The starting design was a helical minibinder of 64 residues, directed at an anti-sigma factor antagonist from Actinomycetota.

Target: MHVRGGNIDVDTRSTCYGGAAQEGGQACMEIIKKAVGETPVIEVHGQIDLSNCYKLHEAINEEIEKGNYFMVVNLHKISYIDSSCLGVLLGGLEKVKKKAGALAVVGNPLVDRVLTLTGLTRIFPFHSTVNDAIANLKKIKSKD

Starting design: MSERARRLARELARKYPEVRDFFERAAEEPDPEETTRRFIEEFERRGLSFEILRAFVEVMMLLQ

Folding the sequences together gives this model.
Amino acid sequence: MHVRGGNIDVDTRSTCYGGAAQEGGQACMEIIKKAVGETPVIEVHGQIDLSNCYKLHEAINEEIEKGNYFMVVNLHKISYIDSSCLGVLLGGLEKVKKKAGALAVVGNPLVDRVLTLTGLTRIFPFHSTVNDAIANLKKIKSKD
Amino acid sequence: MSERARRLARELARKYPEVRDFFERAAEEPDPEETTRRFIEEFERRGLSFEILRAFVEVMMLLQ
């Protein structure tokens, strides 16, 4: 358990659980929460699977509990993803849509392939950069 | 591992009768791209639940 920034007021948080290399598919995953302007960005590094996807679920729910219904989940640095992660993303999207919000995904070639094969590129706002995702969320938020 | 995906698809066809024909066709169709397109169109057109969408995603991930 880490003690967060006691000597500065910048909200920089990182959670990483290093797992033992077991089952040949050990998942080490880090979540970095930050904001770009008013938009929360949940950046995920490493490998996400059933054993650690609850951490992403918690990170998304924390933003929703703060009243942040427009957010980016940045998967650019993910090297492995499975159906458990897709389920977490879908659950988060469902929750924010009930509040007229949106959850945008930033990916990489691996994530793009998985979302394309499952049709989820049509369900999520899906982009290659955080800047594009944020621009899209602002358009969705300000449609008048 | 298409046999696991077919078995799951048939089980889900029974569990979600409102999309039974779709899951039964997915279990027998070798074209995952067309299956995905048709399902997403149905999901959006009919306002299907996220529960059903998650079930479809699980099937499609197993077909890989």

The binder lay with its third and fourth helices against a largely helical patch of the target. From the third, Thr36 hydrogen-bonded to the backbone of target Leu117, while Ile40 and Phe43 met target Ile123. From the fourth, Phe50, Leu53, Val57 and Met61 ran across target Leu86, Leu90, Leu93, Val114 and Leu120. All structures and outcomes here came from computation, not from an assay. Residues numbered up to 64 below are the binder's, and higher numbers are the target's.

## Candidate 1

The mutations were Phe56 to Tyr, Val57 to Leu and Met60 to Phe, all in the fourth helix. Val57 had sat against target Leu86, Thr118 and Leu120, while Phe56 grazed Thr118 and Met60 grazed Leu117 and Thr118. The variant was predicted to bind far less strongly. It had no reliable placement on the target. Three larger side chains may have crowded the area around Thr118.

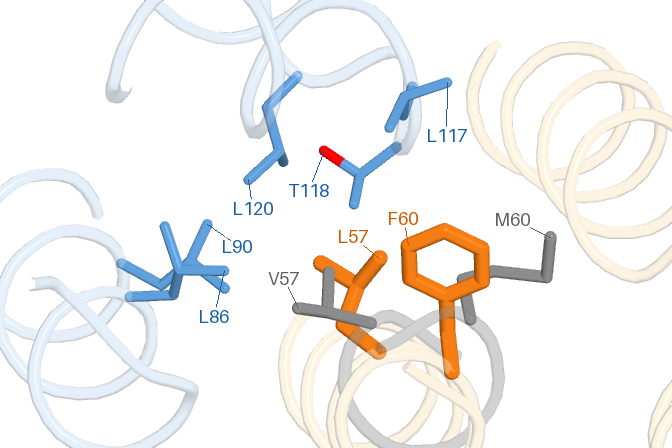
Val57 to Leu and Met60 to Phe near target Leu86, Leu117, Thr118 and Leu120, with old side chains gray, new ones orange and target residues blue. Only one of the repeated predictions is pictured each time, with dashes for its possible hydrogen bonds; the text counts only contacts that most of the models share.

## Candidate 2

Met60, only lightly touching target Leu117 and Thr118, was changed to Arg. Relative to the starting design, this made a better predicted binder, which became the working design. Arg60 rested against both residues and hydrogen-bonded to the Leu117 backbone, while Thr36 lost its bond there. Arginine probably suited this edge because its long stem can cover nonpolar surface while its tip reaches a backbone carbonyl.

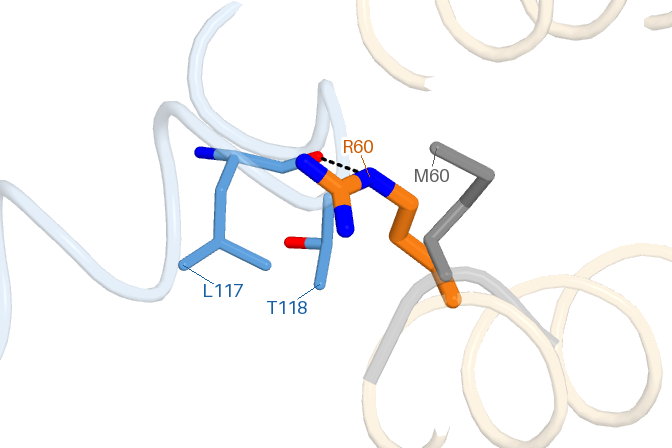
Met60 to Arg beside target Leu117 and Thr118.

## Candidate 3

This candidate combined Ile40 to Thr, Phe50 to Tyr and Arg54 to Trp. Ile40 had contacted target Gly119 and Arg122, Phe50 had covered Leu90, Leu93 and Glu94, and Arg54 had lain over Gly87. The modelled interaction lost strength against the working design. Tyr50 kept the same partners, and Trp54 added Leu90 and a hydrogen bond to the Ser83 backbone, but Thr40 reached only Gly119. The smaller, more polar residue at 40 may have cost more than the tryptophan offered.

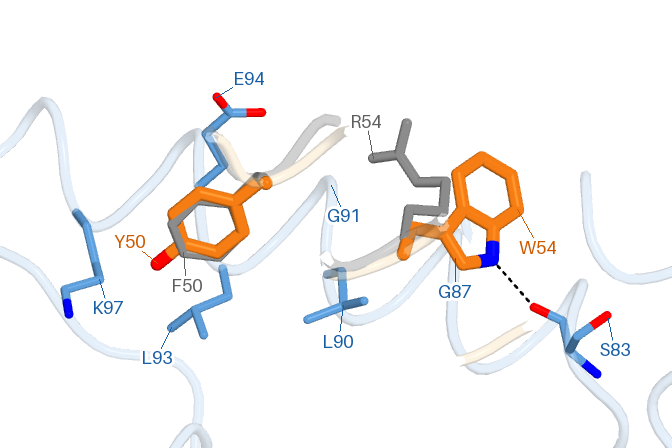
Phe50 to Tyr and Arg54 to Trp near target Ser83, Gly87, Leu90, Leu93 and Glu94.

## Candidate 4

Glu41 to Asp, in the third helix, was paired with Phe56 to Trp, in the fourth. Neither old residue had a persistent contact with the target. The variant was predicted to bind more strongly, and both mutations were carried forward. Asp41 formed a salt bridge with target Arg122, and Trp56 donated a hydrogen bond to the Thr118 backbone. The bond to the Leu117 backbone passed from Arg60 back to Thr36. Either new polar contact could have accounted for the gain.

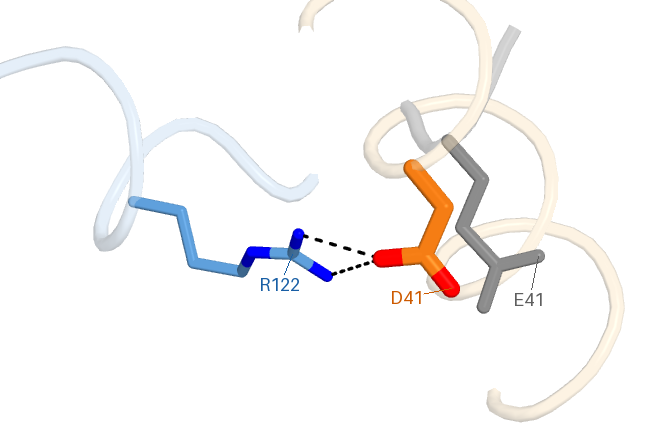
Glu41 to Asp beside target Arg122.

## Candidate 5

The mutations were Ile40 to Gln, Glu44 to Tyr and Arg60 to Phe. Ile40 had nestled against target Gly119, Arg122 and Ile123, Glu44 had been salt-bridged to Arg122, and Arg60 had touched Thr118. Together they made a much poorer predicted binder than the working design. No dependable complex emerged. A polar amide in a nonpolar spot, a lost charge and new aromatic bulk were all possible causes.

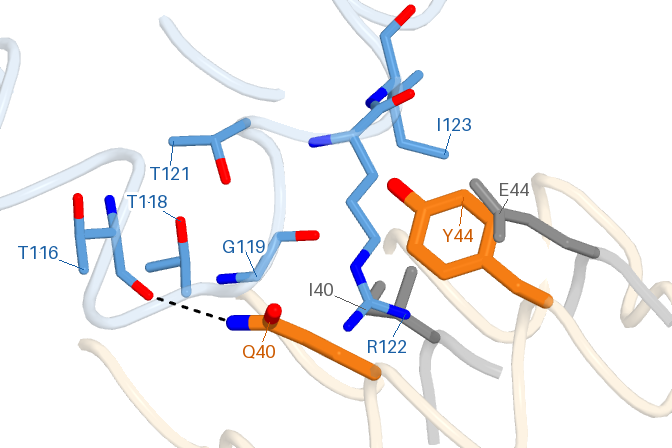
Ile40 to Gln and Glu44 to Tyr near target Gly119, Arg122 and Ile123.

## Candidate 6

Arg54, which lay over target Gly87, was changed to Lys. The computed interaction kept about the same strength, and the mutation was not adopted. Lys54 leaned on Leu90 instead. Both side chains are long, flexible and positive, which probably made them interchangeable here.

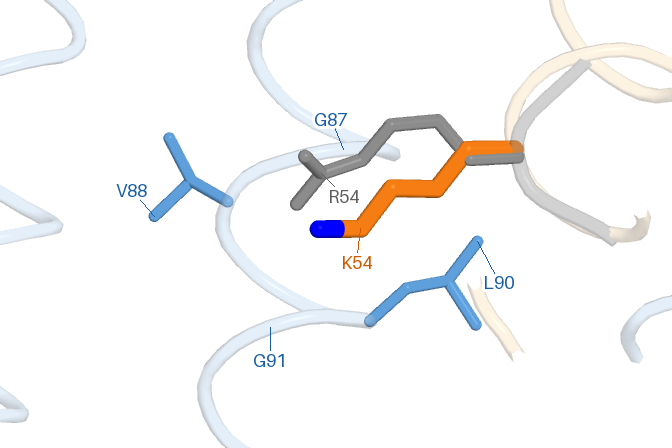
Arg54 to Lys near target Gly87 and Leu90.

## Candidate 7

Phe43 to Ile and Phe50 to Leu replaced two aromatic rings. Phe43 had touched target Ile123, and Phe50 had spanned Leu90, Leu93 and Glu94. The variant was expected to bind far less strongly. Ile43 no longer held contact with the target, Leu50 retained only Glu94, and the Trp56 hydrogen bond disappeared. Although still hydrophobic, the smaller side chains apparently could not reach the nonpolar surface that the rings had covered.

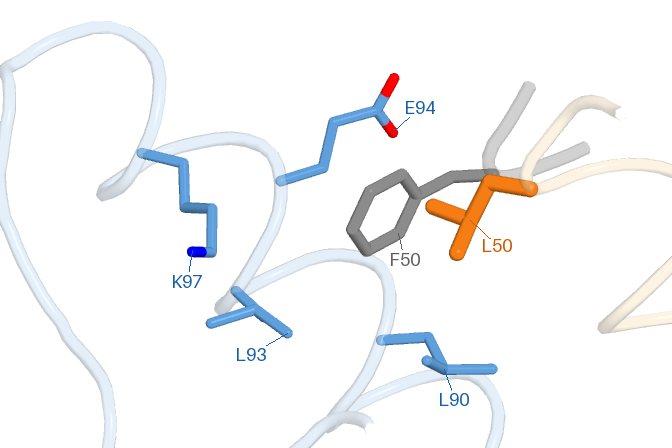
Phe50 to Leu near target Leu90, Leu93 and Glu94.

## Candidate 8

This candidate carried Glu33 to Asp, Ile40 to Met and Phe50 to Tyr. Glu33 had no lasting target contact, Ile40 met target Gly119, Arg122 and Ile123, and Phe50 met Leu90, Leu93 and Glu94. The prediction was a binder equivalent to the working design, which stayed in place. Met40 and Tyr50 kept those partners, and Asp33 found none. Arg60 regained its hydrogen bond to Leu117 as Thr36 and Trp56 lost their backbone bonds, so small gains and losses may have cancelled.

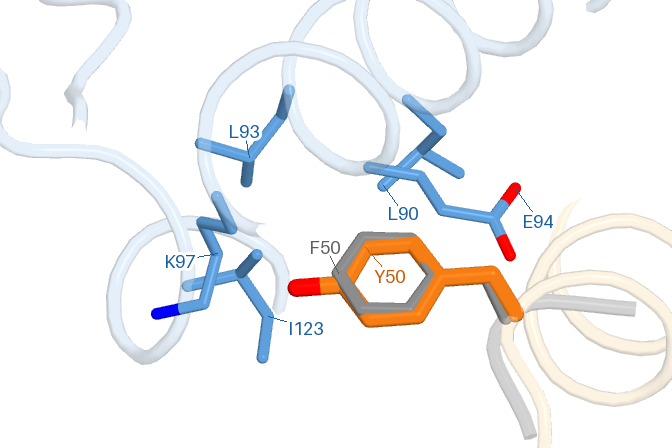
Phe50 to Tyr near target Leu90, Leu93, Glu94 and Ile123.

## Candidate 9

Thr36 to Tyr, Ile40 to Asn and Asp41 to Tyr all fell in the third helix. Thr36 had bonded to the backbone of target Leu117 and touched Thr118, Ile40 had sat by Gly119, Arg122 and Ile123, and Asp41 had paired with Arg122. The modelled interaction lost a great deal of strength. The binder's position became uncertain, plausibly because the helix gave up a hydrogen bond, a nonpolar contact and a salt bridge at once.

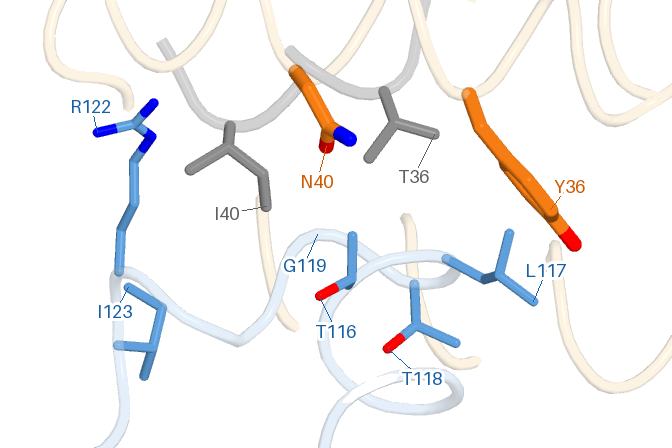
Thr36 to Tyr and Ile40 to Asn near target Leu117, Thr118, Gly119, Arg122 and Ile123.

## Candidate 10

The mutations were Glu44 to Met and Met61 to Gln. Glu44 had formed a salt bridge with target Arg122, and Met61 had reached among Asp82, Ser83, Leu86, Val114 and Thr118. The variant was predicted to bind much less strongly. Met44 only brushed Arg122 and Ile123, and Thr36 and Trp56 lost their hydrogen bonds. Gln61 bonded to the Ser83 backbone but left its other partners, suggesting that a polar tip was a poor substitute for methionine beside Leu86 and Val114.

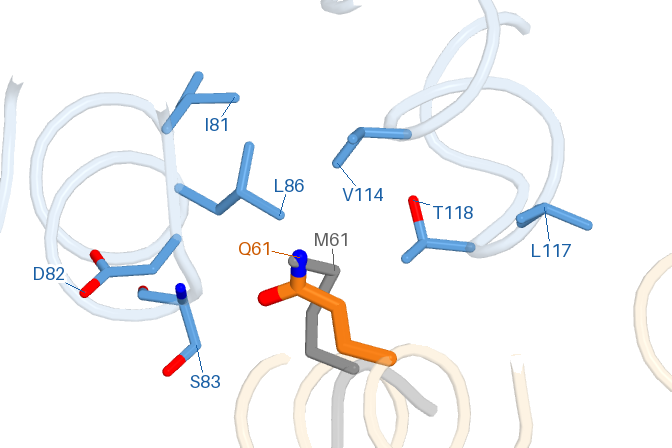
Met61 to Gln near target Asp82, Ser83, Leu86, Val114 and Thr118.

## Candidate 11

Phe50 to Tyr was tested alone, at the ring covering target Leu90, Leu93 and Glu94. Relative to the working design it gave an equivalent predicted binder and was not retained. Tyr50 covered the same residues, so the ring seemed to do the work, with the hydroxyl merely tolerated.

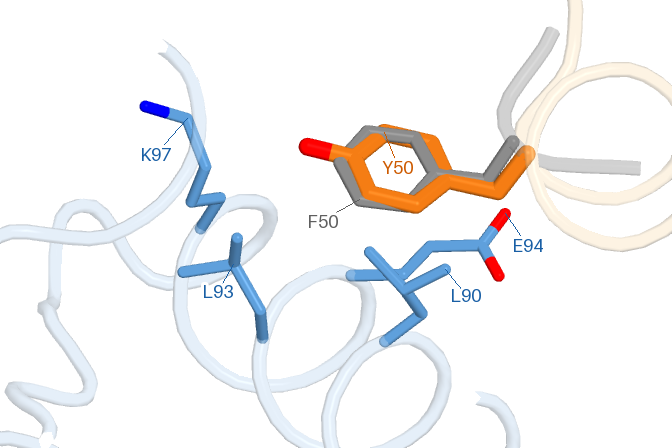
Phe50 to Tyr beside target Leu90, Leu93, Glu94 and Lys97.

## Candidate 12

This candidate combined Ile40 to Asp, Asp41 to Gln and Met61 to Leu. Ile40 had contacted target Gly119, Arg122 and Ile123, Asp41 had bridged to Arg122, and Met61 had occupied the site around Leu86 and Val114. The predicted interaction weakened sharply. No credible docking remained to inspect. A charge beside Ile123, the missing salt bridge and leucine's branched shape could each have contributed.

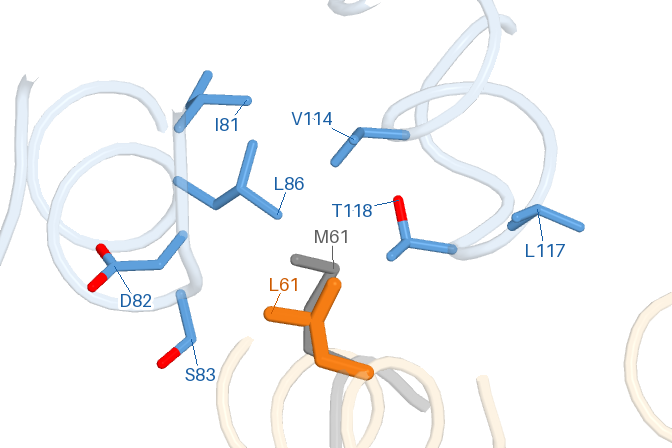
Met61 to Leu near target Asp82, Ser83, Leu86, Val114 and Thr118.

## Candidate 13

Val57, set against target Leu86, Thr118 and Leu120, was changed to Trp. The variant was predicted to bind far less strongly. It could not be placed reliably, and here one mutation was responsible. The site probably had room only for a small side chain, which would also fit the result with Leu57 in candidate 1.

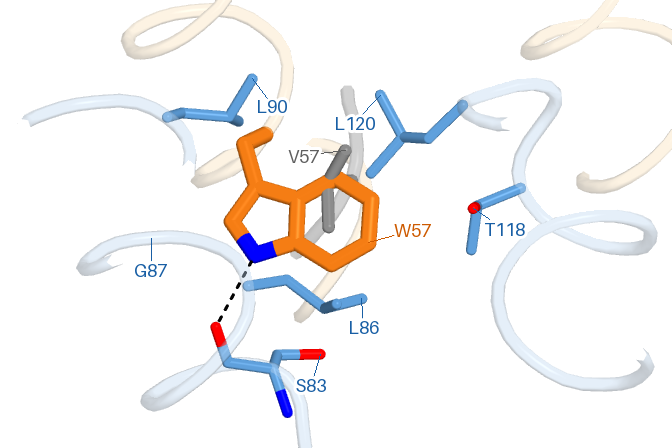
Val57 to Trp near target Leu86, Thr118 and Leu120.

## Candidate 14

Glu44, salt-bridged to target Arg122, was changed to Ile. This made a binder predicted to match the working design, which kept Glu44. Ile44 scarcely reached Arg122, so the bridge appeared dispensable, perhaps because Asp41 was still present. That shifted suspicion in candidate 10 toward Gln61, although Met44 was never tested alone.

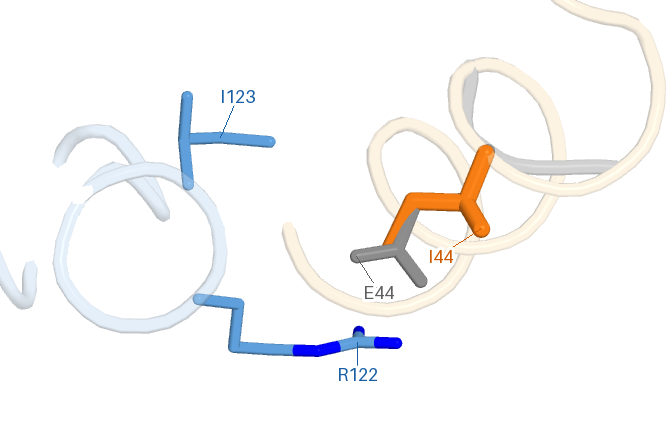
Glu44 to Ile beside target Arg122 and Ile123.

## Candidate 15

The mutations were Glu34 to Arg, Phe50 to Tyr and Arg54 to Lys. Glu34 had made no sustained target contact, Phe50 had covered target Leu90, Leu93 and Glu94, and Arg54 had lain over Gly87. The modelled interaction gained strength, and all three entered the working design.

Tyr50 kept the ring's contacts, Lys54 touched both Gly87 and Leu90, and Arg34 stayed clear of the target. Trp56 lost its hydrogen bond, and Arg60 loosened from Thr118. These contacts did not explain the gain. Since Tyr50 and Lys54 had each been neutral alone, it may have come from their combination or from an indirect effect of Arg34.

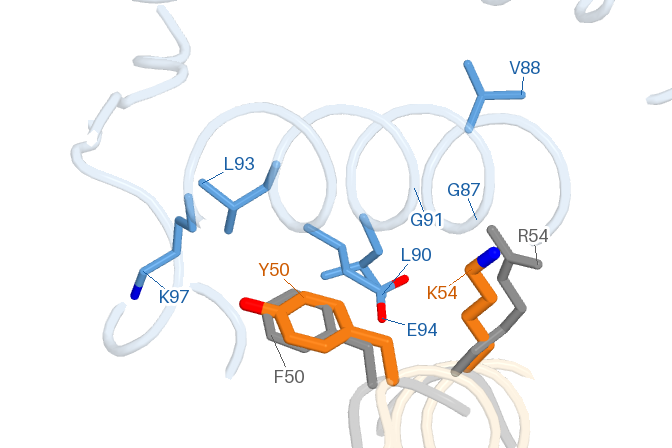
Phe50 to Tyr and Arg54 to Lys near target Gly87, Leu90, Leu93 and Glu94.

## Candidate 16

Ile40, against target Gly119, Arg122 and Ile123, was changed to Met. The variant was expected to bind less strongly. Met40 met the same residues, so the contacts offered no explanation. Isoleucine's stiffer shape may have fitted better, but candidate 8 had included Met40 without a net loss, so any preference seemed to depend on the surrounding sequence.

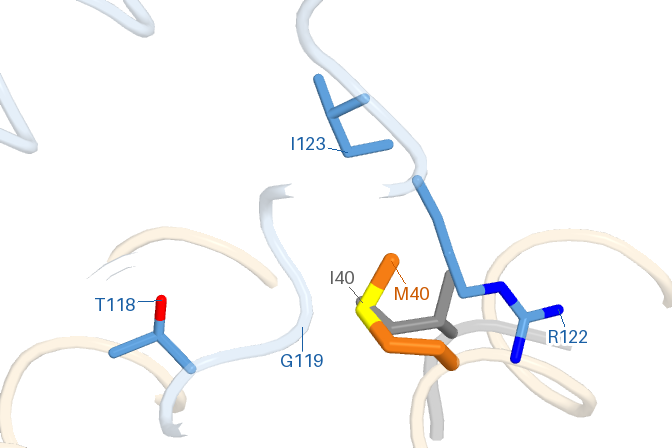
Ile40 to Met near target Gly119, Arg122 and Ile123.

## Candidate 17

Lys54 to Glu came with Arg60 to Ser and Gln64 to Asn. Lys54 had touched target Gly87 and Leu90, Arg60 had skimmed Leu117 and Thr118, and the terminal Gln64 had rested on Leu117. Relative to the working design, the result was a poorer predicted binder. Glu54 and Asn64 kept their partners, and Ser60 contacted Thr118. With contacts so similar, the cause was unclear, though the loss of positive charge or of reach may have mattered.

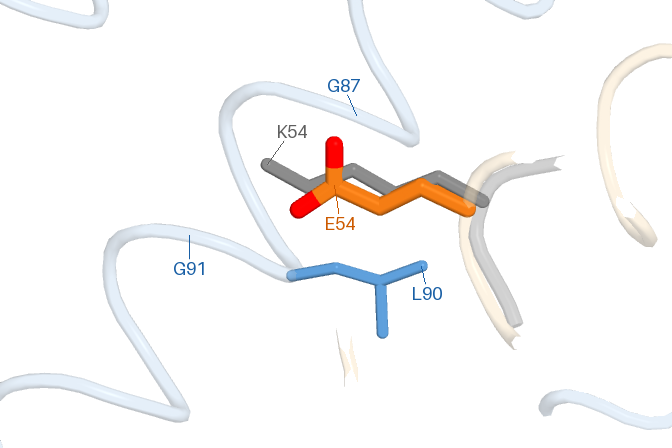
Lys54 to Glu near target Gly87 and Leu90.

## Candidate 18

The mutations were Tyr50 to Phe, Glu58 to Pro and Gln64 to Glu. Tyr50 had covered target Leu90, Leu93 and Glu94, Glu58 had grazed Ser83, and Gln64 had touched Leu117. The computed interaction lost strength against the working design. Phe50 and Glu64 kept their partners, Pro58 pressed on Ser83, and Arg60 bonded to the Leu117 backbone. However, Val57 traded Thr118 for Ser83, and Met61 left Leu86. Proline cannot donate a backbone hydrogen bond and may have distorted the fourth helix.

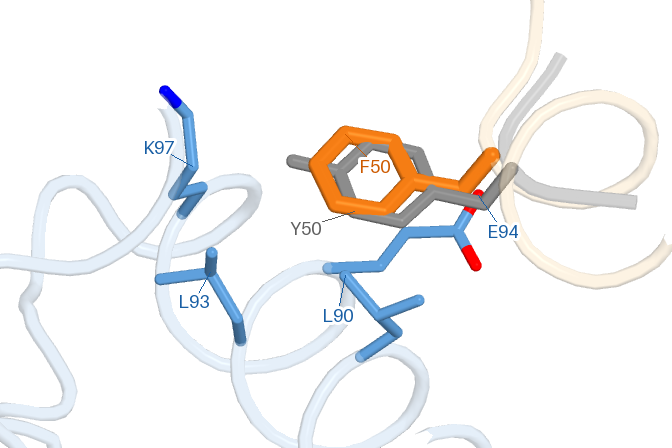
Tyr50 to Phe near target Leu90, Leu93 and Glu94.

## The final design and what the target wants

Candidate 15 was the best overall, with a confidently modelled interface and far stronger predicted binding than the start. It carried Glu34 to Arg, Glu41 to Asp, Phe50 to Tyr, Arg54 to Lys, Phe56 to Trp and Met60 to Arg.

Final design: MSERARRLARELARKYPEVRDFFERAAEEPDPERTTRRFIDEFERRGLSYEILKAWVEVRMLLQ

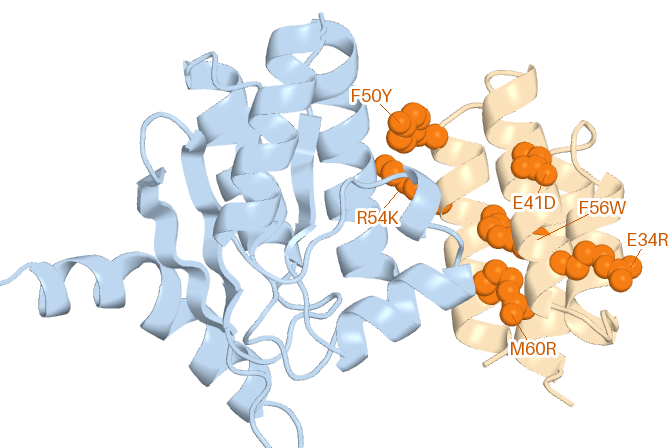
The whole final complex, with the target pale blue, the binder pale orange and side chains that differ from the start as orange spheres.

The predictions favored a closely fitted nonpolar core. It comprised an aromatic ring at binder position 50 over target Leu90 and Leu93, a small valine at 57 against Leu86 and Leu120, and methionine at 61 beside Leu86 and Val114. Ile40 and Phe43 covered target Ile123, as did Leu53, which was never varied.

Around that core, the favored designs had an acid facing target Arg122, with Asp41 present and Glu44 replaceable, and lysine or arginine at 54. Arg60 was the only mutation predicted to help on its own, although neither it nor Trp56 kept a hydrogen bond to the target in the final model.

The clearest thing to avoid was bulk at 57. On evidence from combined mutations, the predictions also disfavored polar residues at 40 or 61, smaller side chains replacing the rings at 43 and 50, and proline within the fourth helix.